The target is an ABM domain-containing protein.

Target sequence: MAIFMHVSLPGVTTDQYDTLNAKLQETPEIFDGCIAHVCVPSGDGLDIYDVWESEEHMQAFSQKIMPIAESVGLSGPGGQPESSSVHNYWIP

Starting nanobody binder, numbered sequentially along the chain: QVQLQESGGGLVQPGGSLRLSCAASGFKISDAFMYWVRQAPEKGLEWVSTILAGDDEKYYKDSVKGRFTVSRDNAKNTLYLQMNSLKPEDAAQYYCAKPDDGAWLFSEDYASRGQGTQVTVSS

Folding the sequences together gives this model.
């Protein structure tokens, strides 16, 4: 069952996000099961909204991102996913 | 309840070796990703190494890569850090840590860790 995911990253800048994202793109299989990804500036940080094919795909990503974030010097509060079951999604 | 206890620290000369142990209880170490972190007096907590749940996928801070090896013994529920070719800059209080499940960023406020074990490197 597909899930909708929200992650808050307080205090994280778009430059830090771009650096992390570039590092993640070096191993693009980490995104297996990710249907959609949206990053929105919010307050002094960022909000991330994803659609995943399953809870398992999202959890697999979550187990791998933390050490990669550390490798580019990114740490701090936040990053706990909140998820909901998807009733419907579509991309025209 | 999650409990972690580090041991194996001590005084060693530069170039020497130590093996740190982290005894875990309240969870299966095979089911969790685990961190080694360290803190020197003039620095905050510094990430050293990670081992992922399940497979032996391991990550290291660049300055320790090739010198340190993280491992675990699931039968003893114990995490290890083998430290070789130790340098004065490796001197610190070392902790093992279990971050909150599913978190994207490490936060010391939301991770379980032990009391630490001191590593001192001096000539």
């Amino acid at each position: 069952m597909a899930i909708f995911m929200h992650v808050s990253l307080p205090g994280v800048t778009t430059d830090q996000y771009d650096t992390l994202n570039a590092k993640l793109q070096e191993t693009p299989e980490i995104f297996d099961g990710c249907i959609a990804h949206v990053c929105v500036p919010s307050g002094d940080g960022l909000d991330i909204y994803d659609v995943w094919e399953s809870e398992e795909h999202m959890q697999a990503f979550s187990q791998k991102i933390m050490p990669i974030a550390e490798s580019v010097g990114l740490s701090g509060p936040g990053g706990q996913p909140e998820s909901s079951s998807v009733h419907n999604y579509w991309i025209p | 309840q999650v409990q972690l206890q580090e041991s194996g620290g001590g005084l060693v000369q530069p170039g020497g070796s130590l093996r740190l142990s982290c005894a875990a209880s309240g969870f299966k170490i095979s089911d969790a990703f685990m961190y080694w972190v360290r803190q020197a007096p003039e620095k905050g907590l510094e990430w050293v190494s990670t081992i992922l749940a399940g497979d032996d996928e391991k990550y290291y801070k660049d300055s320790v890569k090739g010198r340190f090896t993280v491992s675990r013994d699931n039968a003893k529920n114990t995490l290890y850090l083998q430290m070789n070719s130790l340098k004065p800059e490796d001197a610190a209080q070392y902790y093992c840590a279990k971050p909150d499940d599913g978190a994207w960023l490490f936060s010391e406020d939301y991770a379980s860790r032990g009391q630490g074990t001191q590593v001192t490197v001096s000539s």

The structures and the effect of every replacement are computed predictions, and none has been confirmed by experiment.

The first candidate combines p.Glu57Gln in the binder's CDR2 loop with p.Leu105Pro and p.Phe106Tyr in CDR3. Glu57 only grazes target Lys64, whereas Leu105 sits against target Leu9, Leu74 and Ser75, and Phe106 rests on target Met66 while sharing a backbone hydrogen bond with target Gly76. The modelled interaction gets much weaker, and no reliable pose emerges. Proline restricts the backbone and may distort this part of CDR3, although its effect cannot be separated from the others.

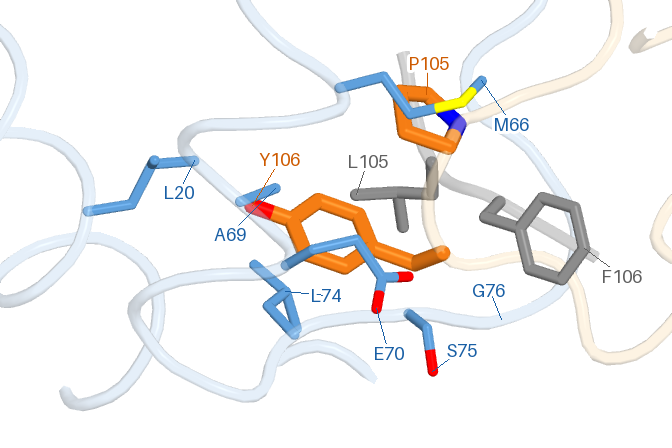
The replacements p.Leu105Pro and p.Phe106Tyr are overlaid on the earlier pose, with old side chains in gray, new ones in orange and target residues, including Met66, Leu74 and Gly76, in blue. Dashes in these pictures mark polar contacts in a single prediction; the description keeps to bonds found in a majority of the models.

The second candidate, again built on the starting design, carries p.Leu52Val in CDR2 and p.Pro99Tyr in CDR3. Leu52 lightly touches target Gln63 and Lys64, and Pro99 lies against target Met66. The pair is predicted to weaken binding, and the binder's placement becomes uncertain. A bulky tyrosine may fit poorly where proline shapes the base of the loop.

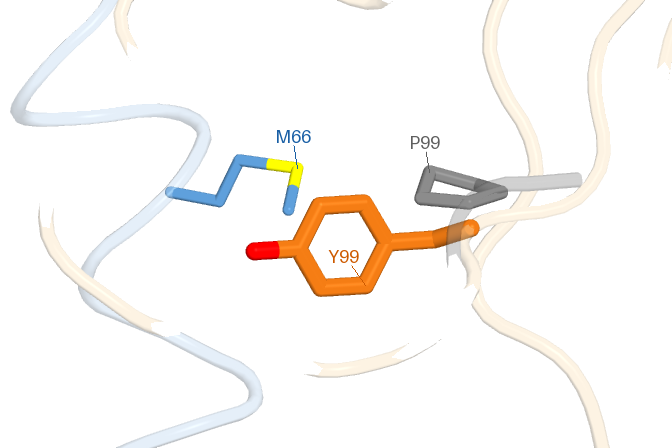
The replacement p.Pro99Tyr is overlaid on the earlier pose beside target Met66.

Next come p.Trp104Tyr and p.Leu105Gly in CDR3. Trp104 contacts target strand residues Met5, Val7 and Ile48 and helix residues Phe61, Ser62 and Ile65, and hydrogen-bonds to target Ser62 and, backbone to backbone, Gly79. Leu105 covers the patch around target Leu9. This candidate is predicted to be deleterious and yields no dependable pose. Both side chains shrink, probably leaving a largely hydrophobic surface poorly filled.

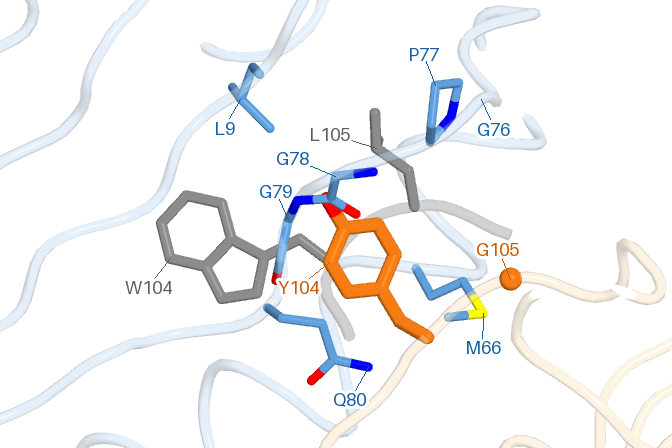
The replacements p.Trp104Tyr and p.Leu105Gly are overlaid on the earlier pose near target Leu9, Met66 and Gly79.

The fourth candidate pairs p.Trp104Tyr with p.Gly102Gln, at a CDR3 glycine that skims target Ser62, Gly79, Gln80 and Pro81. The modelled interaction gets weaker, with no trustworthy contacts to inspect. Even with Leu105 retained, tyrosine may not fill the space of the larger indole ring, though crowding by the glutamine could also contribute.

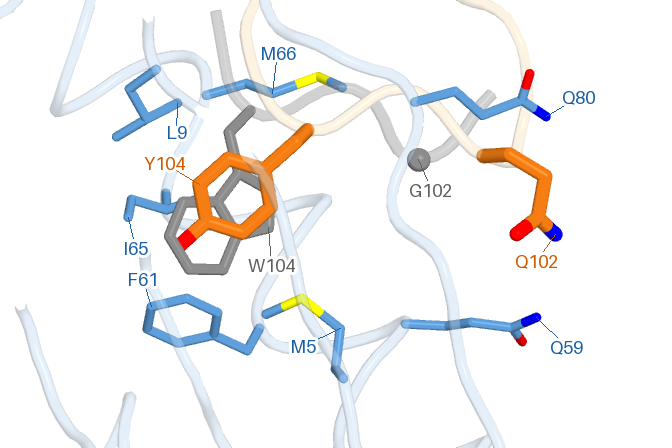
The replacements p.Trp104Tyr and p.Gly102Gln appear with target Met5, Phe61, Ile65 and Gln80.

In the fifth candidate, p.Tyr35Leu in CDR1 and p.Tyr59Leu in CDR2 accompany p.Leu105Met. The tyrosines lean on target Met66 and Pro67, respectively, and Leu105 on the target's Leu9 patch. Binding is predicted to weaken, and the pose is unresolved. All the new side chains are hydrophobic, which suggests that shape matters here as well as nonpolar character.

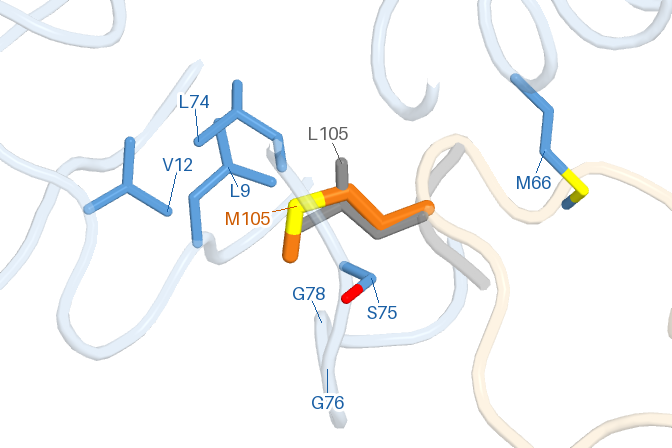
The replacement p.Leu105Met is shown among target Leu9, Leu74 and Ser75.

The sixth candidate alters CDR3 through p.Asp100Phe, p.Leu105Phe and p.Ser107Arg. Leu105 is closely engaged with the same patch, while Asp100 only brushes target Gln80, and Ser107 target Gly76 and Pro77. The combination is predicted to be strongly deleterious. No reliable complex is obtained, but the larger side chains may well crowd the target loop.

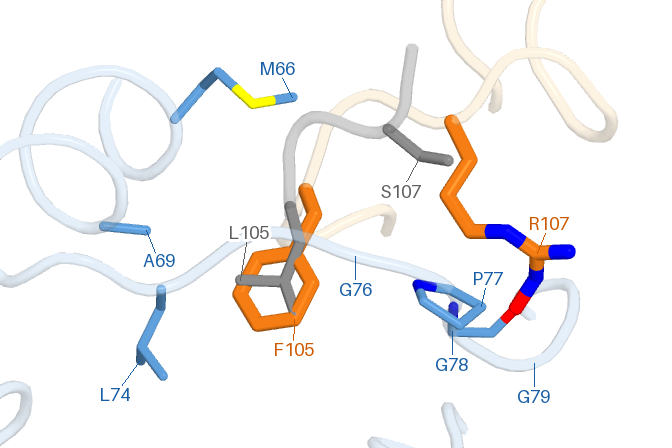
The replacements p.Leu105Phe and p.Ser107Arg are shown with target Leu74, Gly76 and Pro77.

The seventh candidate introduces p.Gly102Ala and p.Ala103Ser into CDR3. Both original residues make only glancing contact with the target, including Ser62, Gly79 and Gln80. The modelled interaction gets stronger, and this becomes the best design so far, with both replacements carried forward. Ala102 now rests on target Ser62, and Ser103 hydrogen-bonds to the backbone of target Gly78. Elsewhere, binder framework residue Trp47 gains contact with target Pro67, and binder Pro99 loses target Met66. An added methyl and hydroxyl seem small enough to improve the fit without displacing Trp104, although neither can be credited alone.

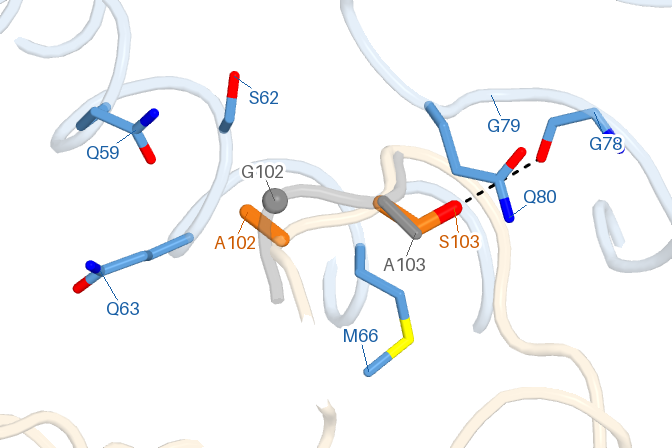
The replacements p.Gly102Ala and p.Ala103Ser appear beside target Ser62, Gly78 and Gln80.

On this new background, the eighth candidate adds p.Phe33Tyr in CDR1 with p.Asp101Lys and p.Tyr110Asn in CDR3. Phe33 lies against target Gln63, and the other two have no persistent target contact. The set is predicted to be neutral and is not kept. Tyr33 preserves the contact, as expected of a similar ring, while Asn110 gains a hydrogen bond to target Gln80 without evident net benefit.

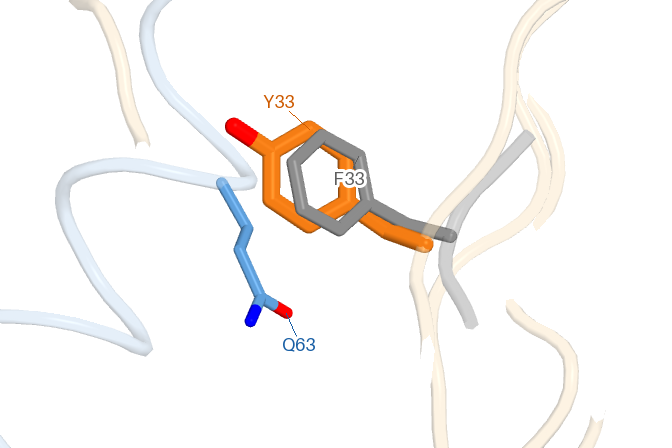
The replacement p.Phe33Tyr is shown against target Gln63.

The ninth candidate repeats p.Phe33Tyr and p.Tyr110Asn but leaves Asp101 in place. Predicted binding is essentially unchanged from the best design so far, which stands. Tyr33 again meets target Gln63, and Asn110 only grazes target Gln80. Comparison with the eighth candidate suggests that the charge at binder position 101 matters little.

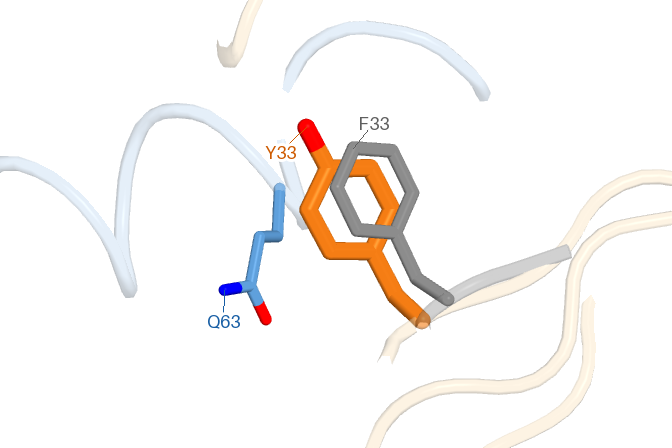
Target Gln63 is drawn next to the replacement p.Phe33Tyr.

The tenth candidate carries p.Tyr35Arg, p.Phe106Met and p.Ser107Asp. Tyr35 and Phe106 both contact target Met66, and Phe106 also reaches target Glu70 and bonds to the backbone of target Gly76, which Ser107 lightly touches. The modelled interaction gets far weaker and lacks a dependable pose. Losing aromatic rings around the methionine while introducing charges nearby is a plausible cause.

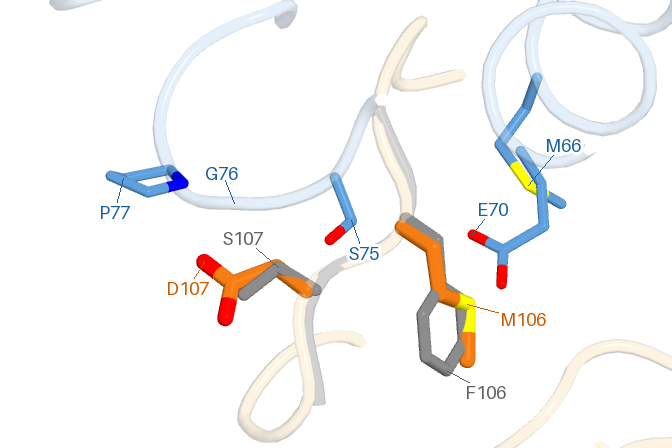
The replacements p.Phe106Met and p.Ser107Asp appear with target Met66, Glu70 and Gly76.

The eleventh candidate combines p.Tyr35Val, p.Leu52Phe and p.Leu105Ile. In the best design so far, Tyr35 meets target Met66, Leu52 meets target Gln63 and Lys64, and Leu105 meets target Leu9 and Leu74 through Gly76. A large loss of binding is predicted, with no reliable placement. Valine and isoleucine branch close to the backbone and may not reproduce the original packing, while phenylalanine may be too large at position 52.

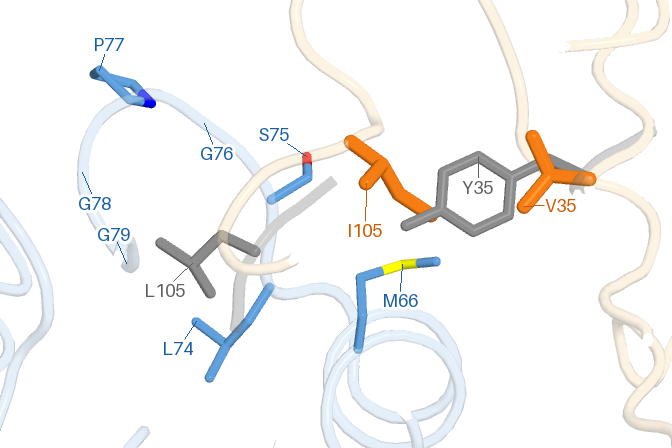
The replacements p.Leu105Ile and p.Tyr35Val are overlaid on the earlier pose near target Met66, Leu74 and Ser75.

The twelfth candidate makes p.Tyr59Phe, at a ring lying on target Pro67, and p.Tyr110Arg, at a position without lasting contact. The effect is predicted to be neutral, and neither is retained. Phe59 stays on target Pro67, suggesting that the hydroxyl is dispensable. Arg110 hydrogen-bonds to the backbone of target Gly78 and contacts target Gln80, and binder Trp104 now reaches target Leu9, so extra contacts need not strengthen the modelled interaction.

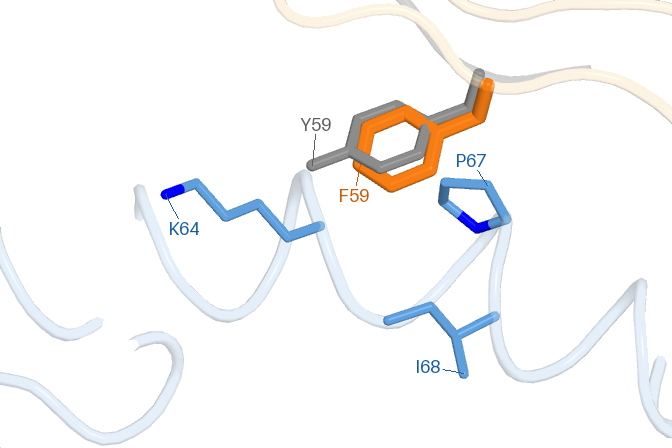
The replacement p.Tyr59Phe is shown with target Lys64, Pro67 and Ile68.

The thirteenth candidate brings together p.Ser30Arg in CDR1 and p.Tyr110Asn and p.Ala111Leu in CDR3. None of the original residues touches the target consistently. The modelled interaction gets much stronger, and all three replacements pass into the best design so far. The new residues make no steady target contact either, so the contacts do not explain the gain. An indirect effect on loop conformation is possible. Earlier candidates containing Asn110 are neutral, which hints at Arg30, Leu111 or the combination.

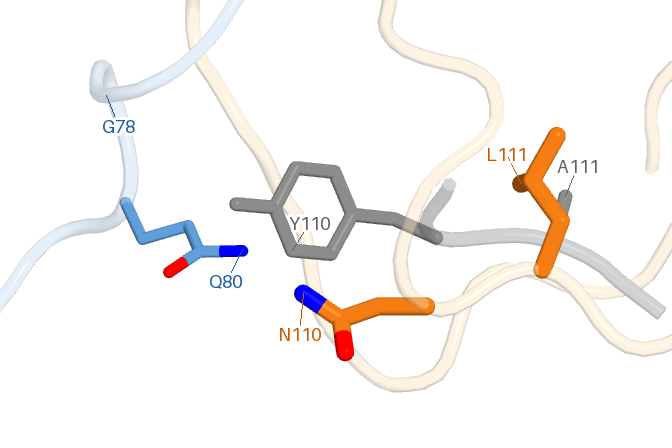
The replacements p.Tyr110Asn and p.Ala111Leu are drawn with target Gly78 and Gln80.

From that design, the fourteenth candidate makes p.Tyr59Asp, p.Ala102Ile and p.Ser103Asn. Tyr59 rests on target Pro67, Ala102 on target Ser62 and Gln63, and Ser103 bonds to the backbone of target Gly78. The result is predicted to be strongly deleterious. Asp59 and Ile102 keep the same partners, but Asn103 exchanges the hydrogen bond for contact with target Gln80. Binder Trp104 gains target Pro81, and binder Phe106 loses target Glu70. The larger residues may shift CDR3, and a carboxylate probably suits the proline less well than a ring does.

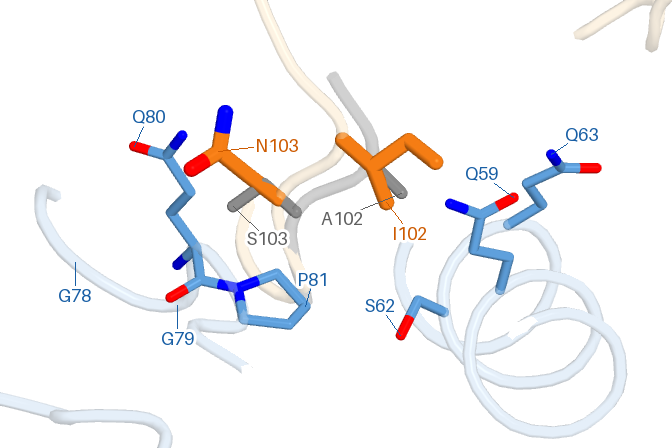
The replacements p.Ala102Ile and p.Ser103Asn appear among target Ser62, Gln63, Gly78 and Gln80.

The fifteenth candidate contains p.Leu52Arg, p.Asp101Ser and p.Leu105Ile. Leu52 lies against target Gln63 and Lys64, Asp101 has no regular target partner, and Leu105 occupies the patch at target Leu9 and Leu74. Binding is predicted to weaken greatly, and the pose is uncertain. Arginine may be repelled by target Lys64, and isoleucine may again have the wrong shape for the patch.

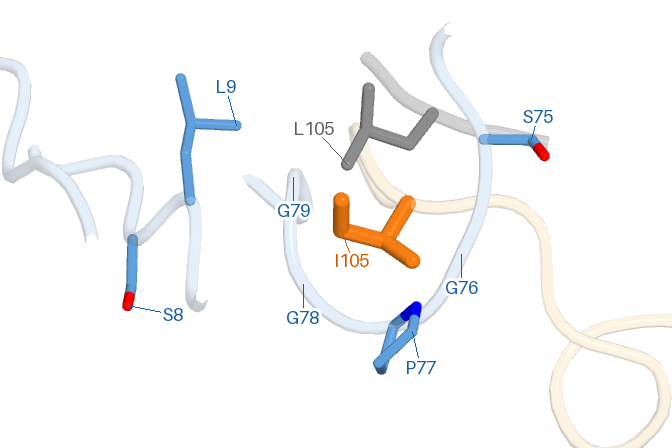
The replacement p.Leu105Ile is overlaid on the earlier pose beside target Leu9, Ser75 and Gly76.

The sixteenth candidate pairs p.Phe33Glu with p.Glu57Gly. Phe33 contacts target Gln63, and in the best design so far Glu57 forms a salt bridge with target Lys64. The modelled interaction gets weaker. Glu33 still meets target Gln63, but Gly57 has no stable contact. Binder Ser103 gains target Gln80, while binder Ala102 loses target Ser62. The missing salt bridge is a likely contributor, though loss of the aromatic ring may also matter.

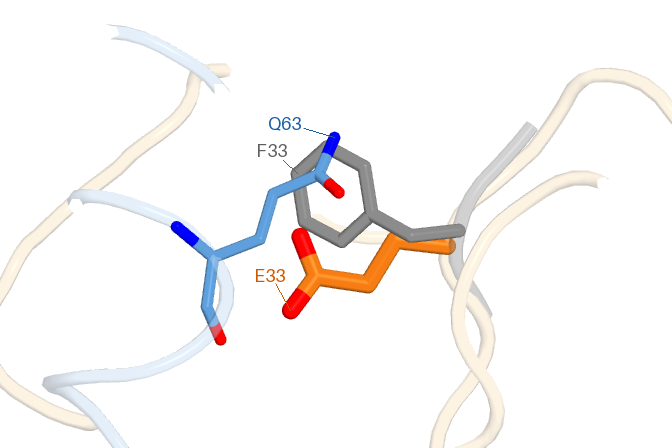
The replacement p.Phe33Glu is shown beside target Gln63.

The seventeenth candidate joins p.Tyr59Phe to p.Phe106Ser. Tyr59 contacts target Pro67, while Phe106 lies on target Met66 and Glu70 and bonds to the backbone of target Gly76. The pair is predicted to weaken binding sharply, leaving no reliable pose. Because Phe59 is tolerated in the twelfth candidate, the likelier cause is that a small polar serine cannot replace the ring at position 106.

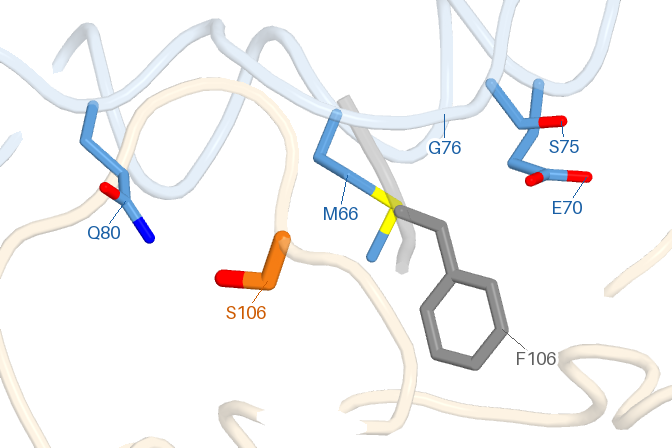
The replacement p.Phe106Ser is overlaid on the earlier pose near target Met66, Glu70 and Gly76.

The best design overall is the thirteenth candidate, which carries p.Ser30Arg, p.Gly102Ala, p.Ala103Ser, p.Tyr110Asn and p.Ala111Leu. Its modelled interaction is much stronger than that of the starting design, and its interface is predicted with confidence.

Final sequence: QVQLQESGGGLVQPGGSLRLSCAASGFKIRDAFMYWVRQAPEKGLEWVSTILAGDDEKYYKDSVKGRFTVSRDNAKNTLYLQMNSLKPEDAAQYYCAKPDDASWLFSEDNLSRGQGTQVTVSS

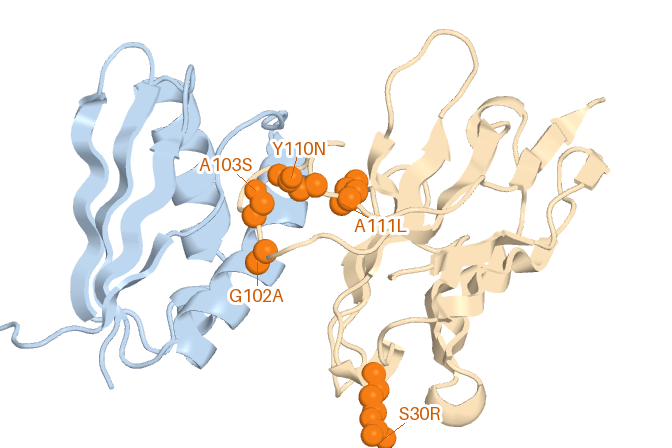
The whole final complex is shown with the target in pale blue, the binder in pale orange and the side chains that differ from the start as orange spheres.

Against this target, the predictions favor a binder whose CDR3 presents a closely fitted hydrophobic segment: Trp104 between the target's strands and helix, Leu105 against target Leu9 and Leu74, and Phe106 on target Met66 and Glu70, with backbone hydrogen bonds to target Gly79 and Gly76. Every candidate altering this segment fares worse, although each also carries another replacement. Just before it, small residues are favored, with alanine at 102 and a serine at 103 that reaches the target backbone.

Along the target helix, the predictions favor keeping binder aromatics at 33, 35 and 59, facing target Gln63, Met66 and Pro67, together with Leu52 and an acidic Glu57 near target Lys64. Binder Trp47 also contacts this helix but is never varied. Phenylalanine and tyrosine both appear acceptable at 33 and 59, and binder Arg30, Asn110 and Leu111 are favored as a set despite lacking steady contacts. The changes to avoid are reshaping positions 104 to 106, adding bulk at 102 and 103, and exchanging interface rings for small or charged side chains.